# Editing a minibinder against the cysteine metabolism repressor

Our target is the cysteine metabolism repressor from Bacillota.

Target sequence: MQLNITTDYAIRIILALANRDGEVVSSKDISMTMKIPQKYVLKITRSLVAAELIERRSGVYGGFLLAKKPEEISLLEIVKVMEPTMYVNRCLEEDNYCSRDAVDNCSIRKFYTNFQNIIEEKFSEITIKTLIDNK

Starting binder sequence: SNRMIRMLKRLVKRVKGMTRDEAEALVDFAERLSHQLDANGMDREADRAMANLLELRKRLYRRGFFDLAERVERVIYQ

Folding the sequences together gives this model.
């Protein structure tokens, strides 16, 4: 499983904002400092605003800032915004779909459930604060 | 427009029951709406539509319409 490039860019955008200690940072500055095409910065910030992870500020000196403290933003939250699913297998989705109709008694599903919990725990343990502090 | 964004929201909630053709028509609508909002510089409206586009992509993926989910991904990020 490989995360989308837009997920990597989203993490970079949030790091750029977190490193600026609550400043309003322009899309051009984010693009330059984090090496993200400005077109992608404009599109990805729209998703991050919709998810309430960042805020938009309008005007000539407008841009973006974090909507939450860095310790309140986990990698899990960012990945869930950017990826259509975080589930390692289709049978774990909220609708409990299984093409074999074996949801309740499938040993493979039990393995995927345990593995999924570990993945989500690891992603939720890493916050933006963790990443900034681990330099 | 606000009316078209509300229609997008309503239709996205119904993706589970759609045929493939209906889902494709919804993606066509989402593409046109997004392009119109961007072309006219309607940033507030584009922001409001974004939550529905993210939900649409998720529901299409859950339905197994992976190609349609990829089209919505391109609407969002291209």
């Amino acid at each position: 499983m490989q995360l989308n490039i837009t997920t990597d860019y989203a993490i970079r955008i949030i790091l750029a904002l977190a490193n600026r200690d609550g400043e309003v940072v322009s899309s051009k500055d984010i693009s330059m400092t984090m090496k993200i095409p400005q077109k992608y910065v404009l599109k990805i910030t729209r998703s991050l605003v919709a998810a309430e992870l960042i805020e938009r500020r309008s005007g000539v000196y407008g841009g973006f800032l974090l909507a939450k403290k860095p310790e309140e933003i986990s990698l899990l939250e960012i990945v869930k915004v950017m990826e259509p699913t975080m589930y390692v297998n289709r049978c774990l989705e909220e609708d409990n779909y299984c093409s074999r109709d074996a949801v309740d008694n499938c040993s493979i599903r039990k393995f995927y459930t345990n593995f999924q919990n570990i993945i989500e725990e690891k992603f939720s343990e890493i916050t933006i604060k963790t990443l900034i502090d681990n330099k | 427009s606000n009316r078209m964004i509300r229609m997008l929201k309503r239709l996205v909630k119904r993706v589970k029951g759609m045929t493939r053709d209906e889902a494709e028509a919804l993606v066509d609508f989402a593409e046109r709406l997004s392009h119109q909002l961007d072309a006219n510089g309607m940033d507030r409206e584009a922001d409001r539509a974004m939550a529905n586009l993210l939900e649409l992509r998720k529901r299409l993926y859950r339905r197994g319409f992976f190609d349609l989910a990829e089209r919505v991904e391109r609407v969002i990020y291209q």

Every structure and outcome here is a model's prediction, untested by experiment.

## 1. D47K

We begin on the binder's third helix with D47K, replacing an aspartate that forms salt bridges with target R46 and R56. Predicted affinity decreases sharply, so the starting design remains the parent sequence, the one we edit next. The model cannot place this variant with any confidence. A likely reason is repulsion, since we have put a positive charge beside two arginines.

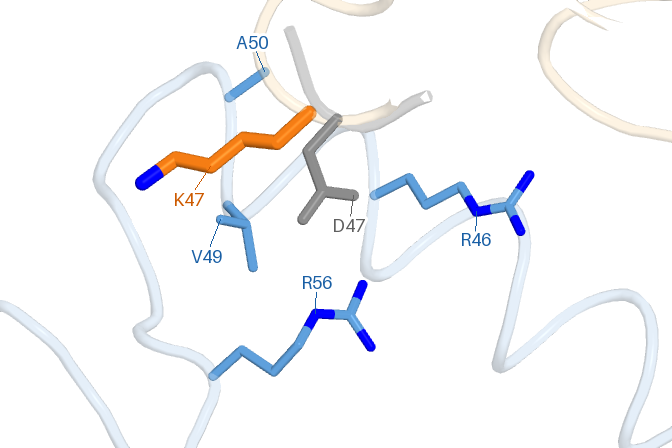
Here is D47K near target R46, V49, A50 and R56, with the old side chain in gray, the new one in orange and the target's residues in blue. Here and below, any dashes link polar atoms that lie close in one sampled model; the description keeps to bonds found in a majority of the models.

## 2. I76M

Over on helix 4, I76M changes an isoleucine that only grazes target K43 and S47. The variant ranks far higher and becomes the parent sequence. Methionine makes the same faint contacts, while elsewhere binder D43 now packs against target R56, and binder L54 against target V81. Perhaps the helices settle differently, but the local contacts do not explain so large a gain.

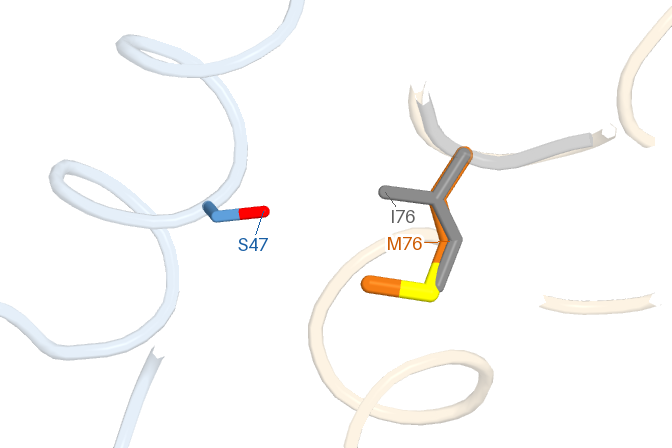
I76M is shown beside target S47.

## 3. K58F

Now take K58F on helix 3, where the lysine just brushes target P84. By the model, this variant is less likely to bind, and we keep the lysine. The ring makes no better contact with P84. Binder Y61 and F66 pick up target E93 and R90, respectively, but binder D43 leaves target R56, and the backbone of binder R62 loses its hydrogen bond to R90. That trade may be unfavorable.

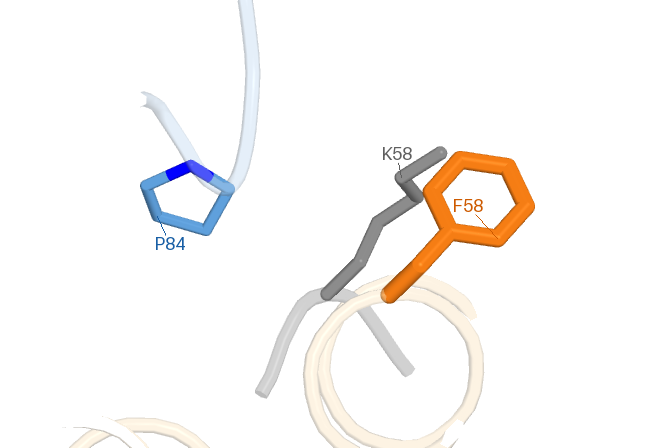
K58F appears with target P84.

## 4. D47F/E73N

In D47F/E73N, we replace the aspartate that pairs with target R46 and R56 and touches V49, along with a helix 4 glutamate that skims target N4 and T6. Predicted affinity increases, and both edits go forward.

F47 lies against target R46, V49, R56 and F64, while N73 lightly touches target N4 and M82. Binder D43 loses its salt bridge to R46. An aromatic ring can cover both hydrophobic side chains and the flat faces of arginines, which plausibly repays the lost charge pairs, although we cannot separate the two edits.

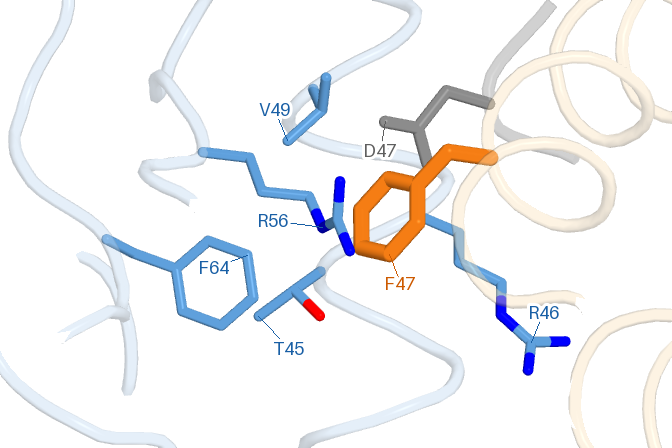
D47F is drawn among target T45, R46, V49, R56 and F64.

## 5. A51L

One turn along helix 3, A51L enlarges an alanine that scarcely reaches target A50. This variant ranks far lower, so alanine stays. Leucine does pack against target A50, but binder F47 loses target F64. The extra bulk may wedge the helix away from that neighboring patch.

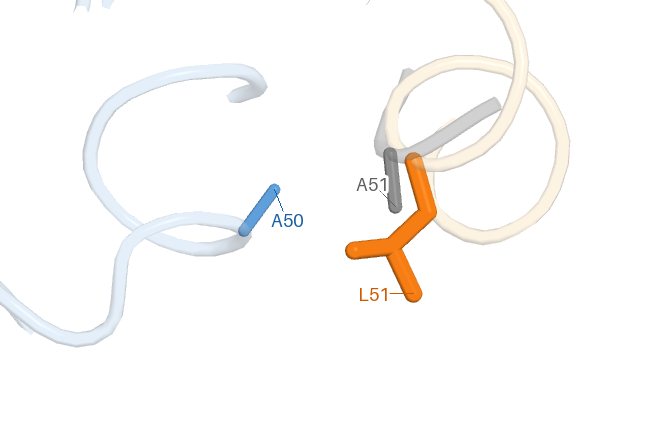
A51L is shown opposite target A50.

## 6. R62H/G64F

Next comes R62H/G64F. Binder R62, on helix 3, forms a salt bridge with target E94, and binder G64, in the following loop, grazes target R90. Predicted affinity decreases, and neither edit is kept. The new phenylalanine rests on R90, while histidine only brushes target E93 and D95. The cost could lie with the histidine or with losing a flexible loop glycine.

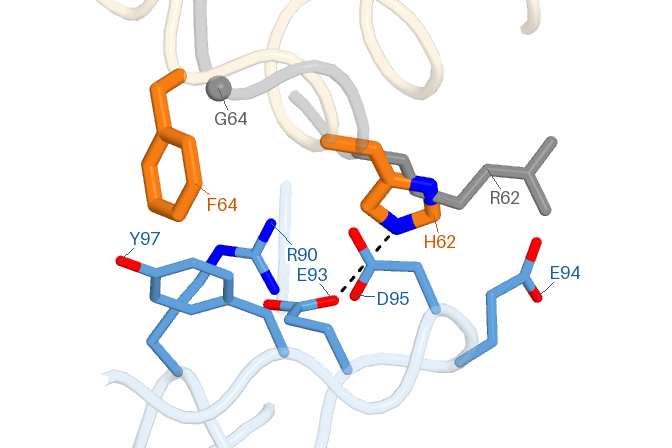
R62H/G64F appears with target R90, E93, E94, D95 and Y97.

## 7. M50A

What happens with M50A, which trims a helix 3 methionine lying against target R46 and S47? The model finds the variant more likely to bind, and it becomes the parent sequence. Alanine retains the R46 contact and gives up S47. No added contact explains the gain, though a small side chain may let the helix sit more comfortably.

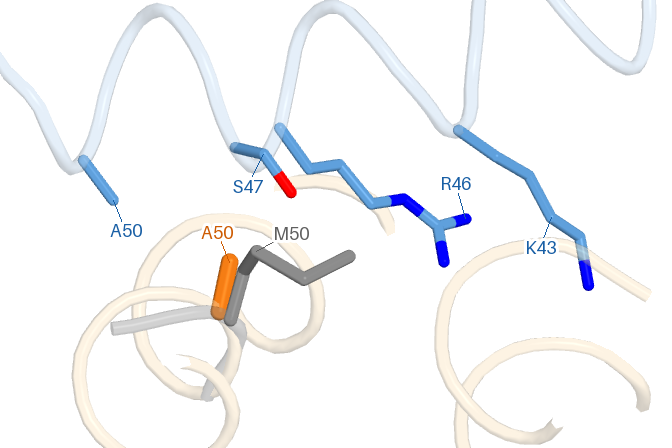
Around M50A we see target K43, R46, S47 and A50.

## 8. D43E/R62E

D43E/R62E edits opposite ends of helix 3. In the current parent sequence, D43 only skims target R56, and R62 has no persistent partner on the target. The variant ranks higher, so we carry both edits forward.

E43 forms a salt bridge with target R46, presumably helped by its longer reach. E62 finds no stable contact, but nearby binder R57 gains a hydrogen bond to the backbone of target K80, and binder Y61 gains packing and a hydrogen bond with target E93. Either edit, or both, could be responsible.

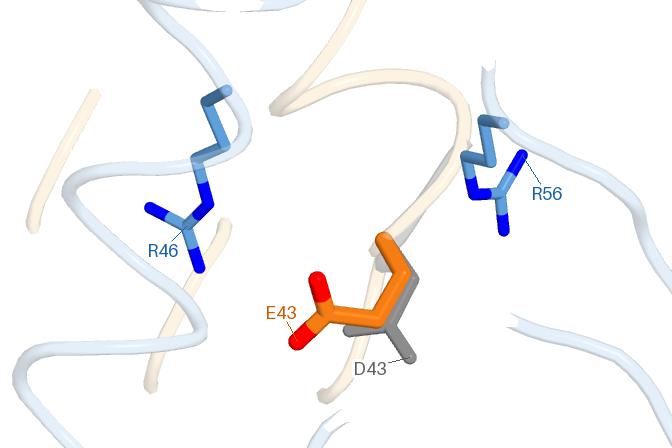
D43E is drawn with target R46 and R56.

## 9. D38E

On helix 2, D38E lengthens an aspartate that forms salt bridges with target K43 and R46. Predicted affinity decreases, and the parent sequence stands. Glutamate pairs only with R46, and binder N73 loses a hydrogen bond that it makes in the parent sequence to the backbone of target M82. The shorter acid seems better placed to serve both positive charges.

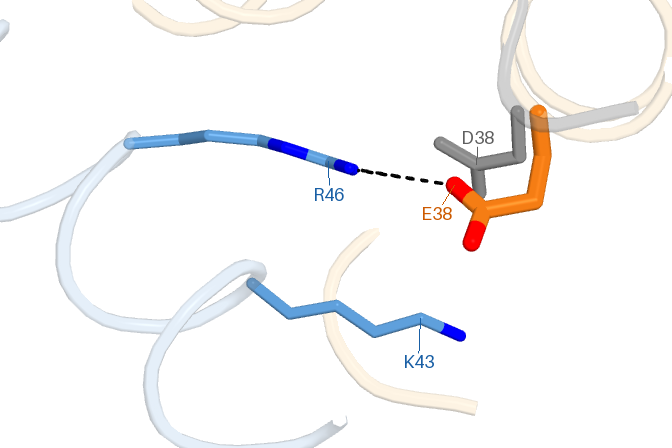
D38E is shown beside target K43 and R46.

## 10. A46V

Back on helix 3, A46V changes an alanine that sits against target R46. The variant ranks lower and is set aside. Valine still touches R46, but binder E43 loses its salt bridge to that arginine, and hydrogen bonds to the target backbone rearrange farther along. A branched side chain probably crowds the arginine.

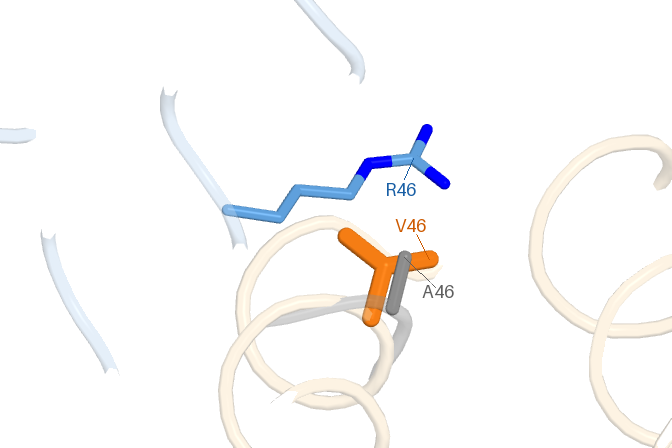
Binder A46V appears with target R46.

## 11. Y77S

Consider Y77S on helix 4. The tyrosine nestles among target T6, I44, S47 and M82, with hydrogen bonds to S47 and the backbone of V81. We see a large decrease in predicted affinity, and keep the tyrosine. Serine touches only T6, and binder L54 slips from target S47 to target A51. Serine has a hydroxyl too, but apparently lacks the length to fill this pocket or reach those partners.

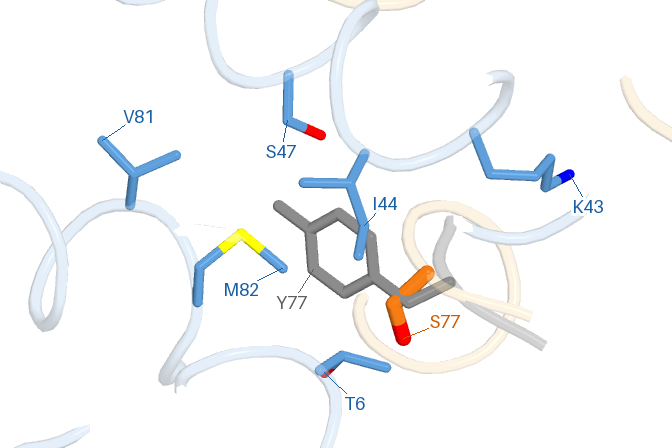
Y77S is drawn among target T6, K43, I44, S47, V81 and M82.

## 12. Y61R/Y77A

Y61R/Y77A replaces that same tyrosine and another on helix 3, Y61, which lies against target P84, T85 and E93 and hydrogen bonds to the latter two. By the model, binding is far less likely, so both edits are dropped.

R61 stays well connected, packing against P84 and T85, hydrogen bonding to T85 and the P84 backbone, and forming a salt bridge with E93. A77 retains only target T6. The emptied pocket is the likelier cause, although we have not seen Y61R alone.

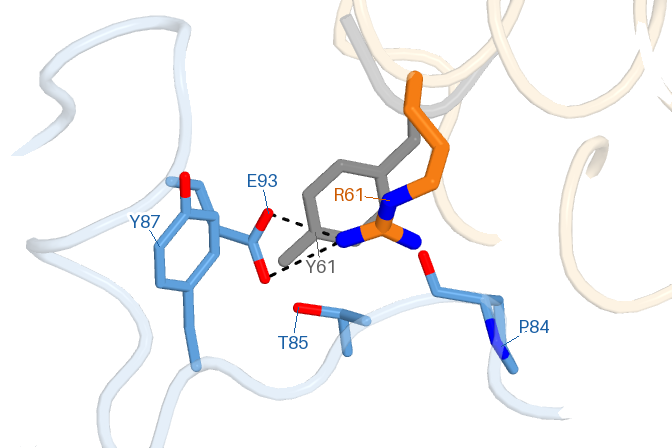
Y61R is shown with target P84, T85, Y87 and E93.

## 13. F66R/M76Q

Both edits in F66R/M76Q fall on helix 4, where F66 rests against target R90 and E93, and M76 grazes target K43 and S47. The pair ranks lower than the parent sequence, which we retain.

R66 forms a salt bridge with E93 but brings its positive charge close to R90, and binder Y61 loses its hold on E93. Q76 gains a hydrogen bond to S47. Repulsion, competition for E93 or the loss of methionine could each outweigh the new polar contacts.

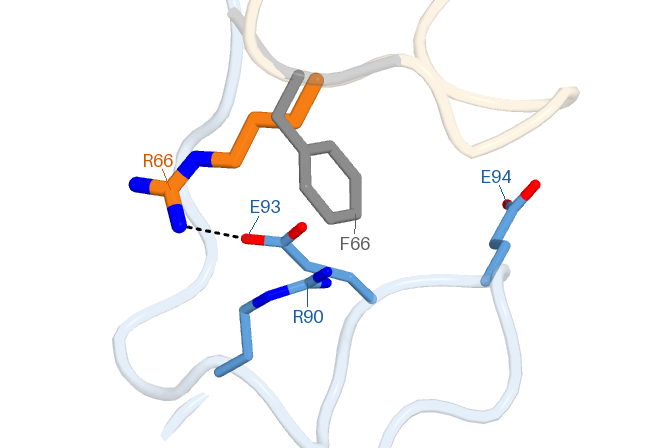
F66R appears beside target R90, E93 and E94.

## 14. L54R/F66Y

With L54R/F66Y, we change the helix 3 leucine that touches target S47 and the phenylalanine that touches target R90 and E93. Predicted affinity decreases steeply, and neither edit survives. R54 packs against target V81 instead, Y66 keeps only R90, and binder Y61 loses its hydrogen bond to target T85. Burying a long, charged side chain mid-interface is a plausible problem, but the new tyrosine may contribute too.

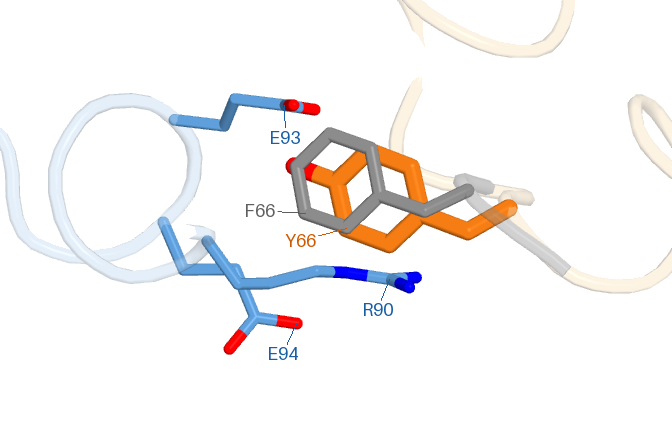
F66Y is drawn with target R90, E93 and E94.

## 15. E70F

Now look at E70F on helix 4, where the glutamate makes only glancing contact with target P84. Predicted affinity is essentially unchanged, and we stay with the parent sequence. The ring packs against target P84, T85 and R90. However, binder F66 loses R90, and binder N73 and Y77 lose their hydrogen bonds to the target backbone. The gains and losses appear to cancel.

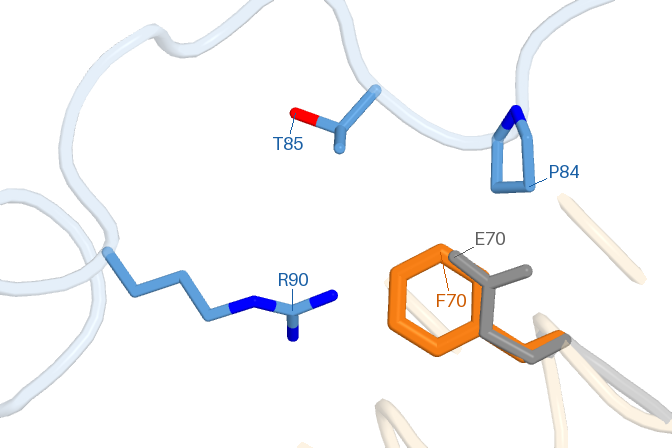
Near E70F we see target P84, T85 and R90.

## 16. Y77L

Y77L puts leucine where tyrosine contacts target T6, I44, S47 and M82 and hydrogen bonds to S47 and the V81 backbone. The model ranks it far lower, and tyrosine stays. Leucine reaches only T6, while binder L54 loses target S47 and binder Y61 loses target E93. Hydrophobic character alone seems insufficient without the ring's reach and its hydroxyl.

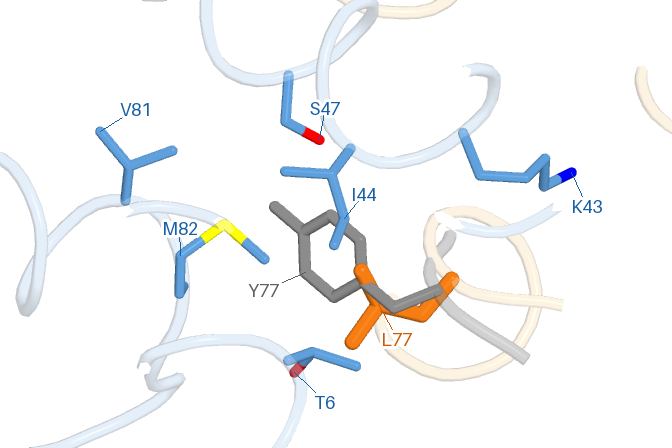
Y77L is shown among target T6, K43, I44, S47, V81 and M82.

## 17. E43S/Y77E

E43S/Y77E replaces the glutamate paired with target R46 and the tyrosine lodged among target T6, I44, S47 and M82. This variant is far less likely to bind, by the model, and we discard it. No reliable binding arrangement emerges, so we have no new contacts to read. Removing a salt bridge and putting a charge in a largely uncharged pocket could both hurt.

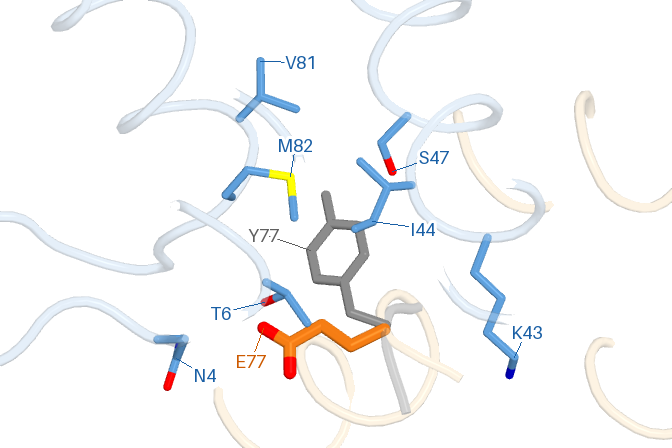
Y77E is laid onto the pose of the parent sequence, with target N4, T6, K43, I44, S47, V81 and M82.

## 18. V75Y

Also on helix 4, V75Y enlarges a valine that just brushes target K43. Predicted affinity decreases greatly, so we keep valine. The tyrosine finds no lasting target contact, yet binder Y61 loses its hydrogen bonds to target T85 and E93, and binder N73 loses its bond to target M82. The effect looks indirect, perhaps arising from altered packing within the binder.

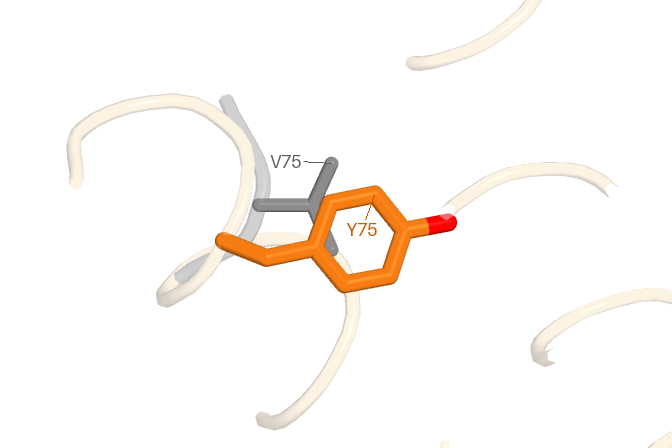
V75Y appears alone, with no target residue close enough to draw.

## 19. A46Y

A46Y puts an aromatic ring in place of the helix 3 alanine that rests on target R46. The variant ranks far lower and is not kept. Tyrosine still contacts R46, while binder Y61 loses its hydrogen bond to target E93. That hardly explains the size of the drop, but crowding would fit the results for both valine and tyrosine here.

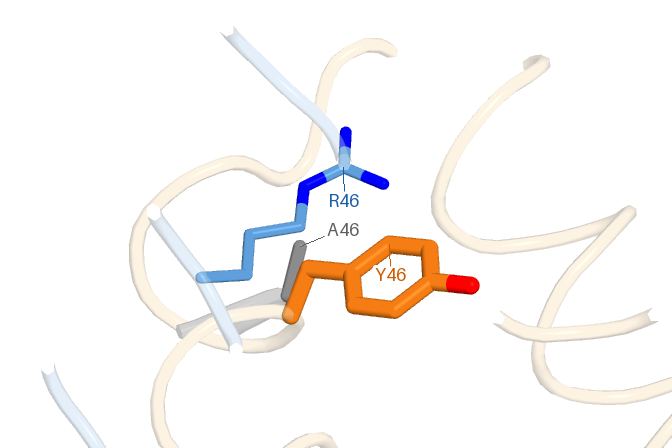
Binder A46Y is shown with target R46.

## What this target wants from a binder

Our best design is variant 8, which carries D43E/D47F/M50A/R62E/E73N/I76M and ranks far higher than the starting binder.

Final binder sequence: SNRMIRMLKRLVKRVKGMTRDEAEALVDFAERLSHQLDANGMEREAFRAAANLLELRKRLYERGFFDLAERVNRVMYQ

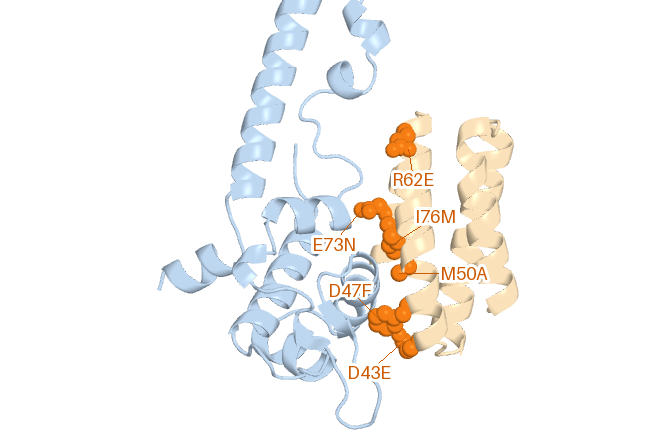
The whole final complex shows the target in pale blue, the binder in pale orange and the side chains that differ from the start as orange spheres.

So what should we take away? Around target K43, R46 and R56, the predictions favor acids alongside an aromatic ring: aspartate at binder position 38, glutamate at 43 and phenylalanine at 47. Remember that the latter two each arrive with a second edit. Binder positions 46, 50 and 51 do best as alanine, probably because helix 3 lies close to the target there.

In the middle of the interface, the model strongly favors binder Y77, whose ring fills the pocket formed by target T6, I44, S47 and M82 while its hydroxyl supplies hydrogen bonds. Every variant that replaces it ranks far lower. Nearby, the best design keeps leucine at 54 and has methionine at 76, whose benefit the contacts leave unexplained.

Toward the far end, binder R57 and N73 offer hydrogen bonds to the target backbone from K80 to M82, and the rings of binder Y61 and F66 cover target P84, T85, R90 and E93. These roles rest on modelled contacts, since no variant isolates them.

The predictions argue against positive charge at binder position 47, and more tentatively at 54 and 66, against a longer acid at 38, and against added bulk at 46, 51 and 75. Above all, they favor side chains that fit the available space, since a new contact can easily come at the expense of those already there.